# Mutations in a nanobody against a Sungbacteria carbonic anhydrase

The target was carbonic anhydrase from Candidatus Sungbacteria.

Target sequence: MKIITTSLRGQHILASPSSLDHYTAQAFVLRCFDDRFYAAFKSFLKSQSITSLDHSSVAGGAKIIASPEKEGDRDFILREIEKSVMLHGTTRVMLFTHYDCGAYGGLVRFDGDEARQLAFHEKELSRAAGIIKERFPNLALETYFIDKEGIVRVK

Starting nanobody (numbered sequentially, not by an antibody scheme): QVQLQESGGGLVQPGGSLRLSCTASESDFRLAIMGWYRQISGKERELVARIVIGNGVADYSDSVKGRFTITRDNTKNTVYLQMNSLKRGDTAVYYCNANIFIRGYLIDIWGQGTQVTVSS

Backbone model:
Amino acid sequence: MKIITTSLRGQHILASPSSLDHYTAQAFVLRCFDDRFYAAFKSFLKSQSITSLDHSSVAGGAKIIASPEKEGDRDFILREIEKSVMLHGTTRVMLFTHYDCGAYGGLVRFDGDEARQLAFHEKELSRAAGIIKERFPNLALETYFIDKEGIVRVK
Amino acid sequence: QVQLQESGGGLVQPGGSLRLSCTASESDFRLAIMGWYRQISGKERELVARIVIGNGVADYSDSVKGRFTITRDNTKNTVYLQMNSLKRGDTAVYYCNANIFIRGYLIDIWGQGTQVTVSS
């Protein structure tokens, strides 16, 4: 006879067991919630063999660090990174922005000039990186830009 | 100021065991990660083992998996490295490392090192 816990059994709209194993996070990842780039992001994780991560998805991605609408928003994300280190031993931070990002005003803000857009995002990613390096100098830091063709590592 | 106090090194024959300990001094900080690195003569410092203080998950280099075990005692801010089945190639200076948070900043702290010598 099978012994079954019945607290929520039969009420799941999807049966999908999850591992409850504790993990070490391979990275803390921050990207924009723009769904157009979700498939590329998932493919990126596979290409990097990232299977355990802590993940935040907010409007503008790394914008929340580089040029937040409110300073408290930056502080929130910095605390999330701290928690990723404290709880899951993160040693790496991956920051993303993307092509035609509405939080930045889209490609229209740059009059359709893709080179101006990229240059602007490179500066934003560089600023976000500087803030992270100052706060968390031991963390490996990687910055990325997602465009129509894929993901580019930005320096 | 945070300091790491290391102990437990020494001379041992191949196949023997040693237990290293590392204690972080009491102060106003939050301890995130502790671990051990080693420097084999003529080589760069390399990770041996690390443990996440918050969830107890440990990571090991391939060269020590199955032989070394890192454990924590959070009540004493102490980690231990149990080194079993020691080989001559384990001869090195072993350094305790801690990643700590002070006022939201992540800081990297190193011990002075302890010699482990595996020799017959």

All structures and outcomes described here were computed, and none was measured in an experiment.

## Round 1: F101W

F101, in the binder's CDR3, lay against target residues E82, V85, M86 and F136. Introducing F101W brought a steep decline in predicted binding, and the starting design remained the incumbent. The mutant could not be placed reliably on the target. The larger indole may have been too bulky for this mostly nonpolar patch.

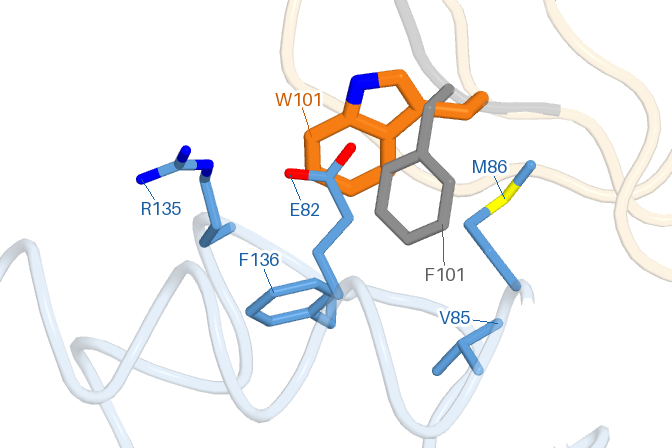
F101W near target E82, V85, M86, R135 and F136, with the old side chain in gray, the new one in orange and target residues in blue. Throughout, dashed lines are the polar contacts of just the one model drawn; a bond that most other predictions lack is treated as absent in the text.

## Round 2: I107S/D108Q

In CDR3, I107 grazed target N138, while D108 rested against it. When I107S/D108Q was made, predicted binding went up, and this design became the incumbent. S107 had no lasting contact with the target and Q108 only brushed N138, so the contacts did not explain the gain. Shedding a little-used hydrophobic side chain or a negative charge may have helped, but neither was tested alone.

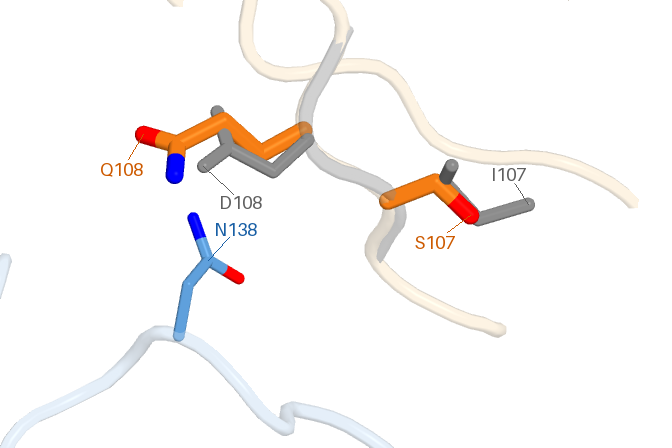
I107S/D108Q beside target N138.

## Round 3: L106F

L106 in CDR3 sat against target F136, N138 and L139 and shared a main-chain hydrogen bond with target R135. L106F was notable for severely impairing modelled binding, and it was dropped. The phenylalanine kept all those contacts and also reached target V85, leaving no obvious cause. A rigid ring may have fitted this site less well than branched leucine.

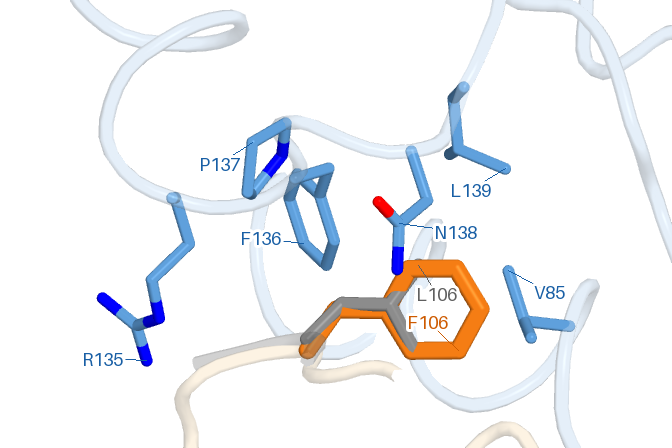
L106F with target V85 and the stretch from R135 to L139.

## Round 4: I33V/L106F

I33 in CDR1 touched target G89, and L106 lay along target R135, F136, N138 and L139. Compared with the incumbent, the binder carrying I33V/L106F showed a loss of predicted affinity and was not kept.

V33 scarcely reached G89. F106 shifted to target E82, V85, M86 and F136, giving up its main-chain hydrogen bond, and may have competed with binder F101 for that patch. Binder N99 lost its hydrogen bond to target N138 and binder Y105 left target E134, although binder V57 and Q108 gained contact with target T24 and N138, respectively. The loss was milder than with L106F alone, suggesting that valine offset some of the cost.

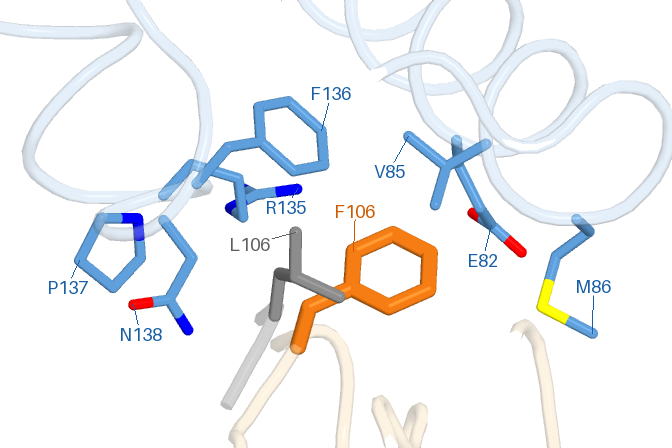
L106F among target E82, V85, M86 and R135 to N138.

## Round 5: V52I/Y105K

V52 in CDR2 contacted target H88 and G89, and Y105 in CDR3 leaned on target E134 and R135. Introducing V52I/Y105K produced a decline in computed binding, so the incumbent stood. I52 additionally reached target T24, while binder D59 lost its hydrogen bond to that threonine. K105 kept only R135. Crowding near T24 or loss of the tyrosine's broad surface could each have been responsible.

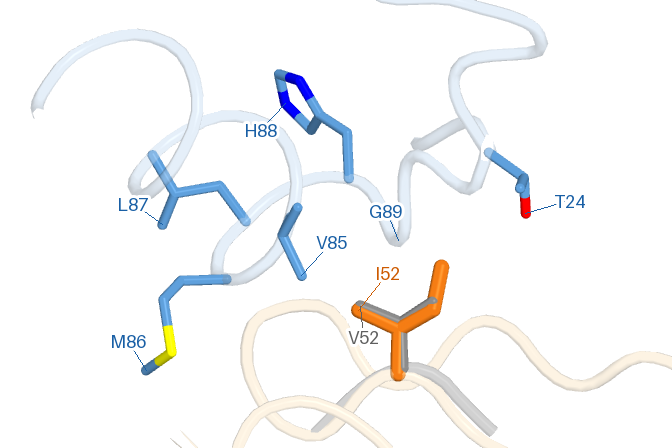
V52I with target T24 and V85 to G89.

## Round 6: F29Y/G54A

F29 in CDR1 had no persistent target contact, and G54 in CDR2 just skimmed target M86. With F29Y/G54A, binding was predicted to go up, and both mutations were carried forward. Y29 likewise made no regular contact, but A54 settled against target L87. Binder V57 also picked up target T24, and binder Q108 closed on target N138. A methyl group meeting a leucine offered the simplest explanation, though an indirect contribution from Y29 could not be excluded.

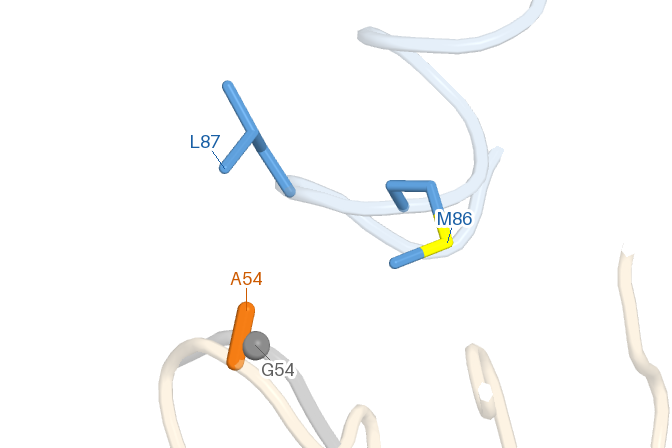
G54A next to target M86 and L87.

## Round 7: N99Q

N99 in CDR3 formed a hydrogen bond with target N138. N99Q was of interest because it hardly moved predicted binding, and the incumbent kept its asparagine. Glutamine also bonded to N138, which suggested there was room for the same amide group on a slightly longer side chain.

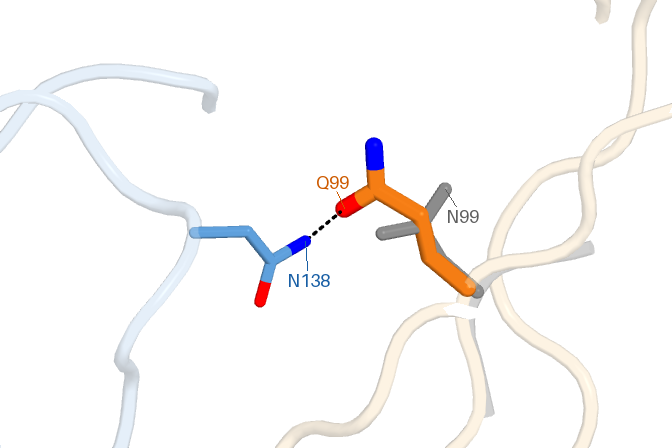
N99Q and target N138.

## Round 8: A32N/V57I

A32 in CDR1 rested on target M86, and V57 in CDR2 lay along the target loop of H22, Y23 and T24. Relative to the incumbent, the A32N/V57I binder showed a large loss of predicted affinity and was discarded. No dependable bound arrangement emerged, so its contacts were unknown. A polar amide against methionine or extra bulk against the loop could have spoiled the fit.

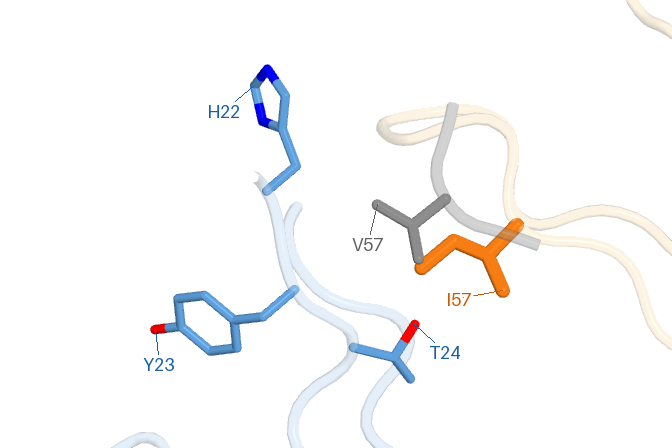
V57I by target H22, Y23 and T24.

## Round 9: I33V

The incumbent still had I33 in CDR1, in contact with target G89. Introducing I33V alone gave an improvement in predicted binding and a new incumbent. V33 made only glancing contact with target V85 and G89, while its neighbour A32 now pressed on V85. Trimming one methyl group probably let CDR1 sit closer to the target helix.

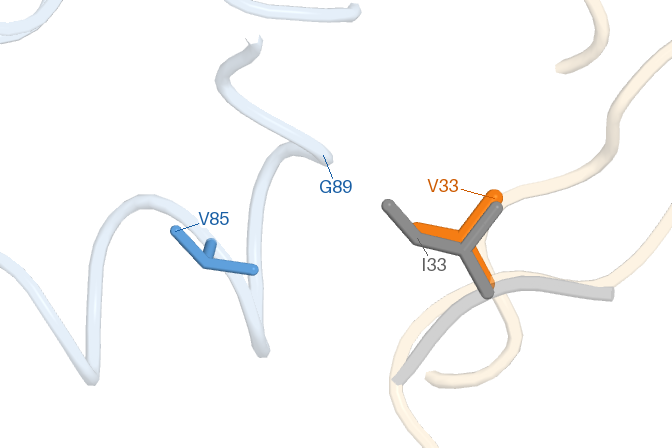
I33V near target V85 and G89.

## Round 10: F101D

The ring of binder F101 covered target E82, V85, M86 and F136. When F101D was made, modelled binding went down sharply, and the mutation was rejected. The mutant's position on the target was uncertain. Aspartate presumably left the nonpolar patch uncovered while bringing a negative charge close to that of E82.

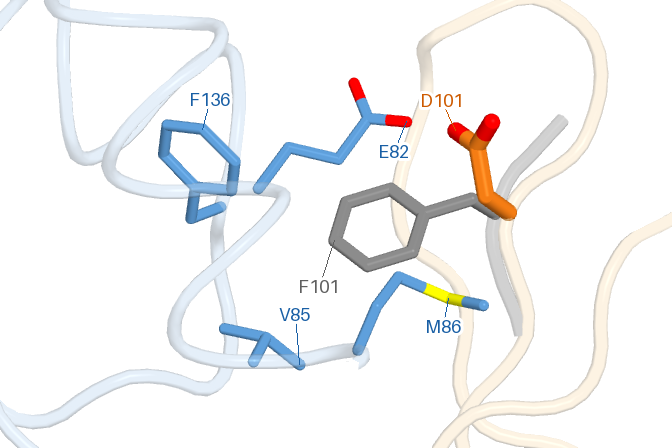
F101D laid onto the earlier design's pose, with target E82, V85, M86 and F136.

## Round 11: F101W/Y105H

In CDR3, F101 contacted target E82, V85, M86 and F136, and Y105 contacted target E134 and R135. F101W/Y105H merited attention because it greatly impaired predicted binding, leaving the incumbent in place. W101 hydrogen-bonded to E82 and touched R135 and F136 but lost V85 and M86. H105 retained only R135. Given round 1, tryptophan was the likelier cause, its polar bond apparently a poor exchange for hydrophobic packing.

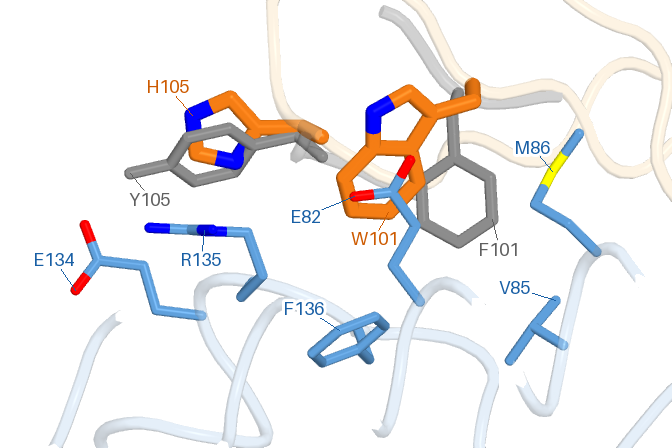
F101W/Y105H with target E82, V85, M86, E134, R135 and F136.

## Round 12: R30Y/L106G

R30 in CDR1 formed a salt bridge with target E82 and touched M86. L106 in CDR3 bonded to the backbone of target R135 and nestled against F136, N138 and L139. Against the incumbent, the R30Y/L106G binder showed a large loss of computed affinity and was set aside.

Y30 kept M86 but not the salt bridge, and G106 kept only the backbone bond. Binder A32 also came away from target V85 and M86, and binder Y105 from target E134. A new backbone hydrogen bond between binder S107 and target N138 apparently could not make up for the missing charge pair and packing, whose costs were not separated.

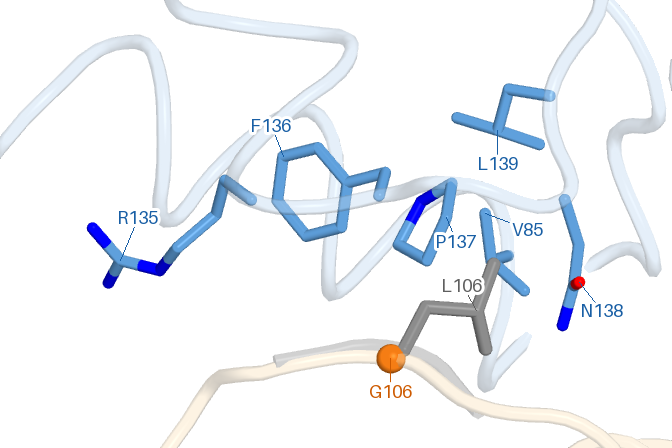
L106G with target V85 and R135 to L139.

## Round 13: F101Y

Binder F101 spanned target E82, V85 and M86 on a helix and F136 on a loop. Introducing F101Y led to a large decline in predicted binding, so phenylalanine stayed. Y101 held on to E82, M86 and F136, but both it and binder A32 lost V85. Even an added hydroxyl seemed too large or too polar for this site.

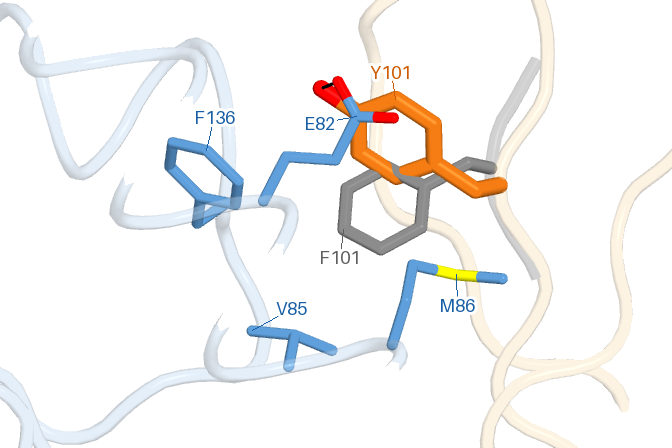
F101Y among target E82, V85, M86 and F136.

## Round 14: F101K/Q108S

In CDR3, F101 occupied the patch of target E82, V85, M86 and F136, and Q108 lay against target N138. Once F101K/Q108S was made, predicted binding fell steeply, and neither mutation was kept.

K101 formed a salt bridge with E82 and still touched M86, but lost V85 and F136. S108 hardly met N138. Binder R30 lost its own bridge to E82, binder N99 its bond to N138, and binder Y105 its contact with target E134. Lysine may simply have taken arginine's partner while sacrificing hydrophobic contact, though Q108S could also have contributed.

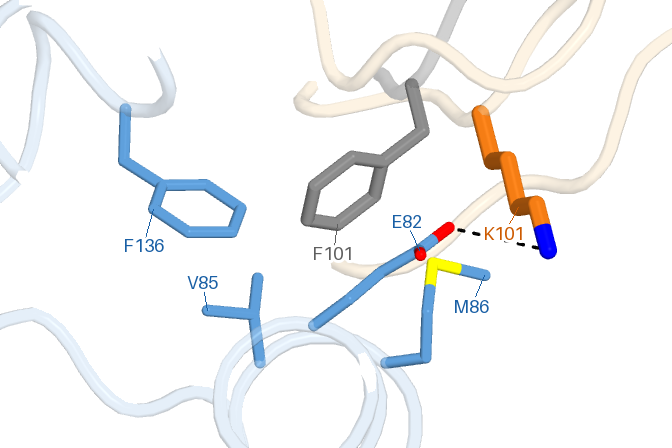
F101K with target E82, V85, M86 and F136.

## Round 15: L31G/A54R

L31 in CDR1 lightly touched target M86, and A54 in CDR2 sat on target L87. L31G/A54R was noteworthy for strongly impairing modelled binding, and the incumbent was unchanged. G31 still grazed M86, while R54 only brushed M86 and L87. Arginine may have been too long and polar to replace alanine's close contact, or glycine may have loosened CDR1.

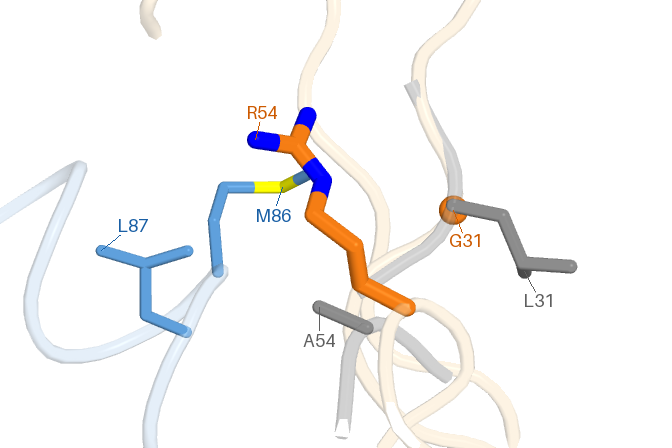
L31G/A54R near target M86 and L87.

## Round 16: G104S/Y105R

In CDR3, G104 made faint contact with target E82, R135 and F136, and Y105 lay on target E134 and R135. Compared with the incumbent, the G104S/Y105R binder showed essentially no change in predicted affinity and was not adopted. S104 rested against R135, while R105 hydrogen-bonded to the backbone of E134 and reached target P137. These contacts may have roughly balanced those lost with the tyrosine.

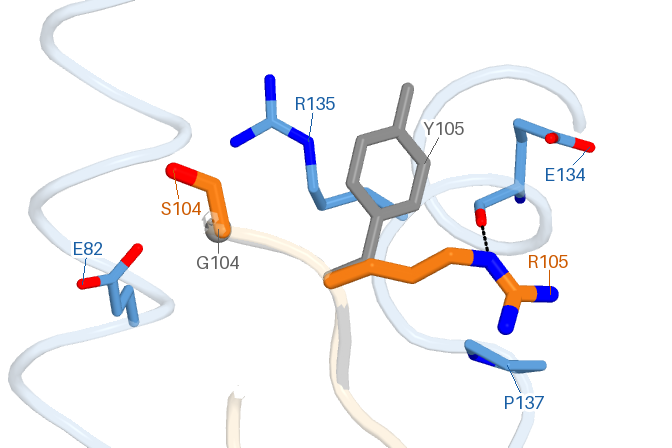
G104S/Y105R with target E82, E134, R135 and P137.

## Round 17: R50N/Y105H

R50 in CDR2 hydrogen-bonded to the backbone of target G89, and Y105 in CDR3 touched target E134 and R135. Introducing R50N/Y105H resulted in a decline in predicted binding, and the pair was dropped. N50 had no stable target contact, H105 kept only R135, and binder D59 no longer packed against target T24. Asparagine was probably too short to reach G89, although the smaller ring at 105 may have shared the cost.

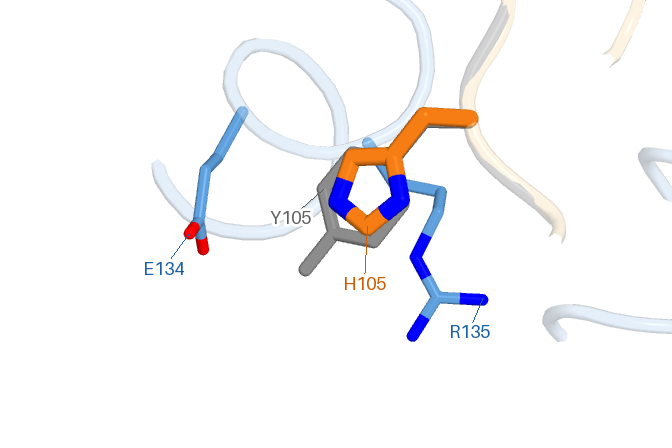
Y105H beside target E134 and R135.

## The resulting design

The best design was the incumbent from round 9, carrying F29Y/I33V/G54A/I107S/D108Q. It was predicted to bind far better than the starting nanobody, and its interface was modelled with confidence.

Final sequence: QVQLQESGGGLVQPGGSLRLSCTASESDYRLAVMGWYRQISGKERELVARIVIANGVADYSDSVKGRFTITRDNTKNTVYLQMNSLKRGDTAVYYCNANIFIRGYLSQIWGQGTQVTVSS

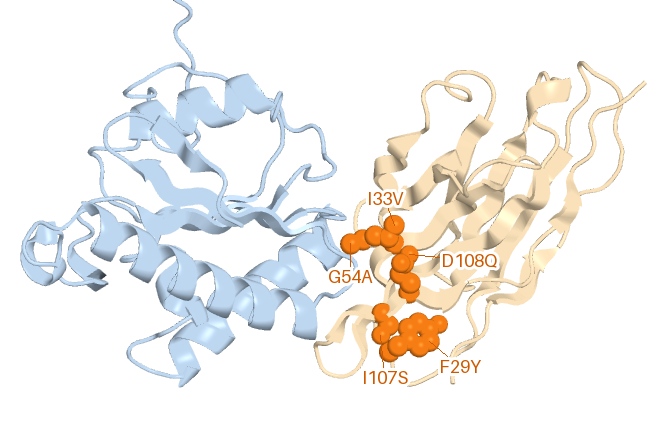
The whole final complex, with the target in pale blue, the binder in pale orange and side chains that differ from the start as orange spheres.

## What this target wants from a binder

The predictions favored a closely fitted hydrophobic centre in CDR3, with phenylalanine at 101 against target E82, V85, M86 and F136, and leucine at 106 along target R135, F136, N138 and L139. Every design that replaced either residue fared worse, even when it gained a hydrogen bond or salt bridge.

Around that centre, the favored designs kept several polar links: binder R30 to target E82, binder R50 to the backbone of target G89, binder D59 to target T24, and an amide at binder position 99 to target N138. Binder N55, which bonded to the backbones of target Y23 and L87, was never varied, and R30 and R50 were changed only alongside other residues.

Facing the target from V85 to G89, the predictions favored small nonpolar side chains on the binder: valine at 33 and, on the weaker evidence of paired mutations, alanine at 32 and 54 and valine at 52. Paired evidence also supported valine at 57 against target H22 to T24, and neutral, polar serine and glutamine at 107 and 108. Position 105 accepted tyrosine, or arginine together with serine at 104.

The changes to avoid, by these predictions, were added bulk, polarity or charge at 101, a phenyl ring at 106, and probably glycine there or large side chains where the binder already sat close to the helix.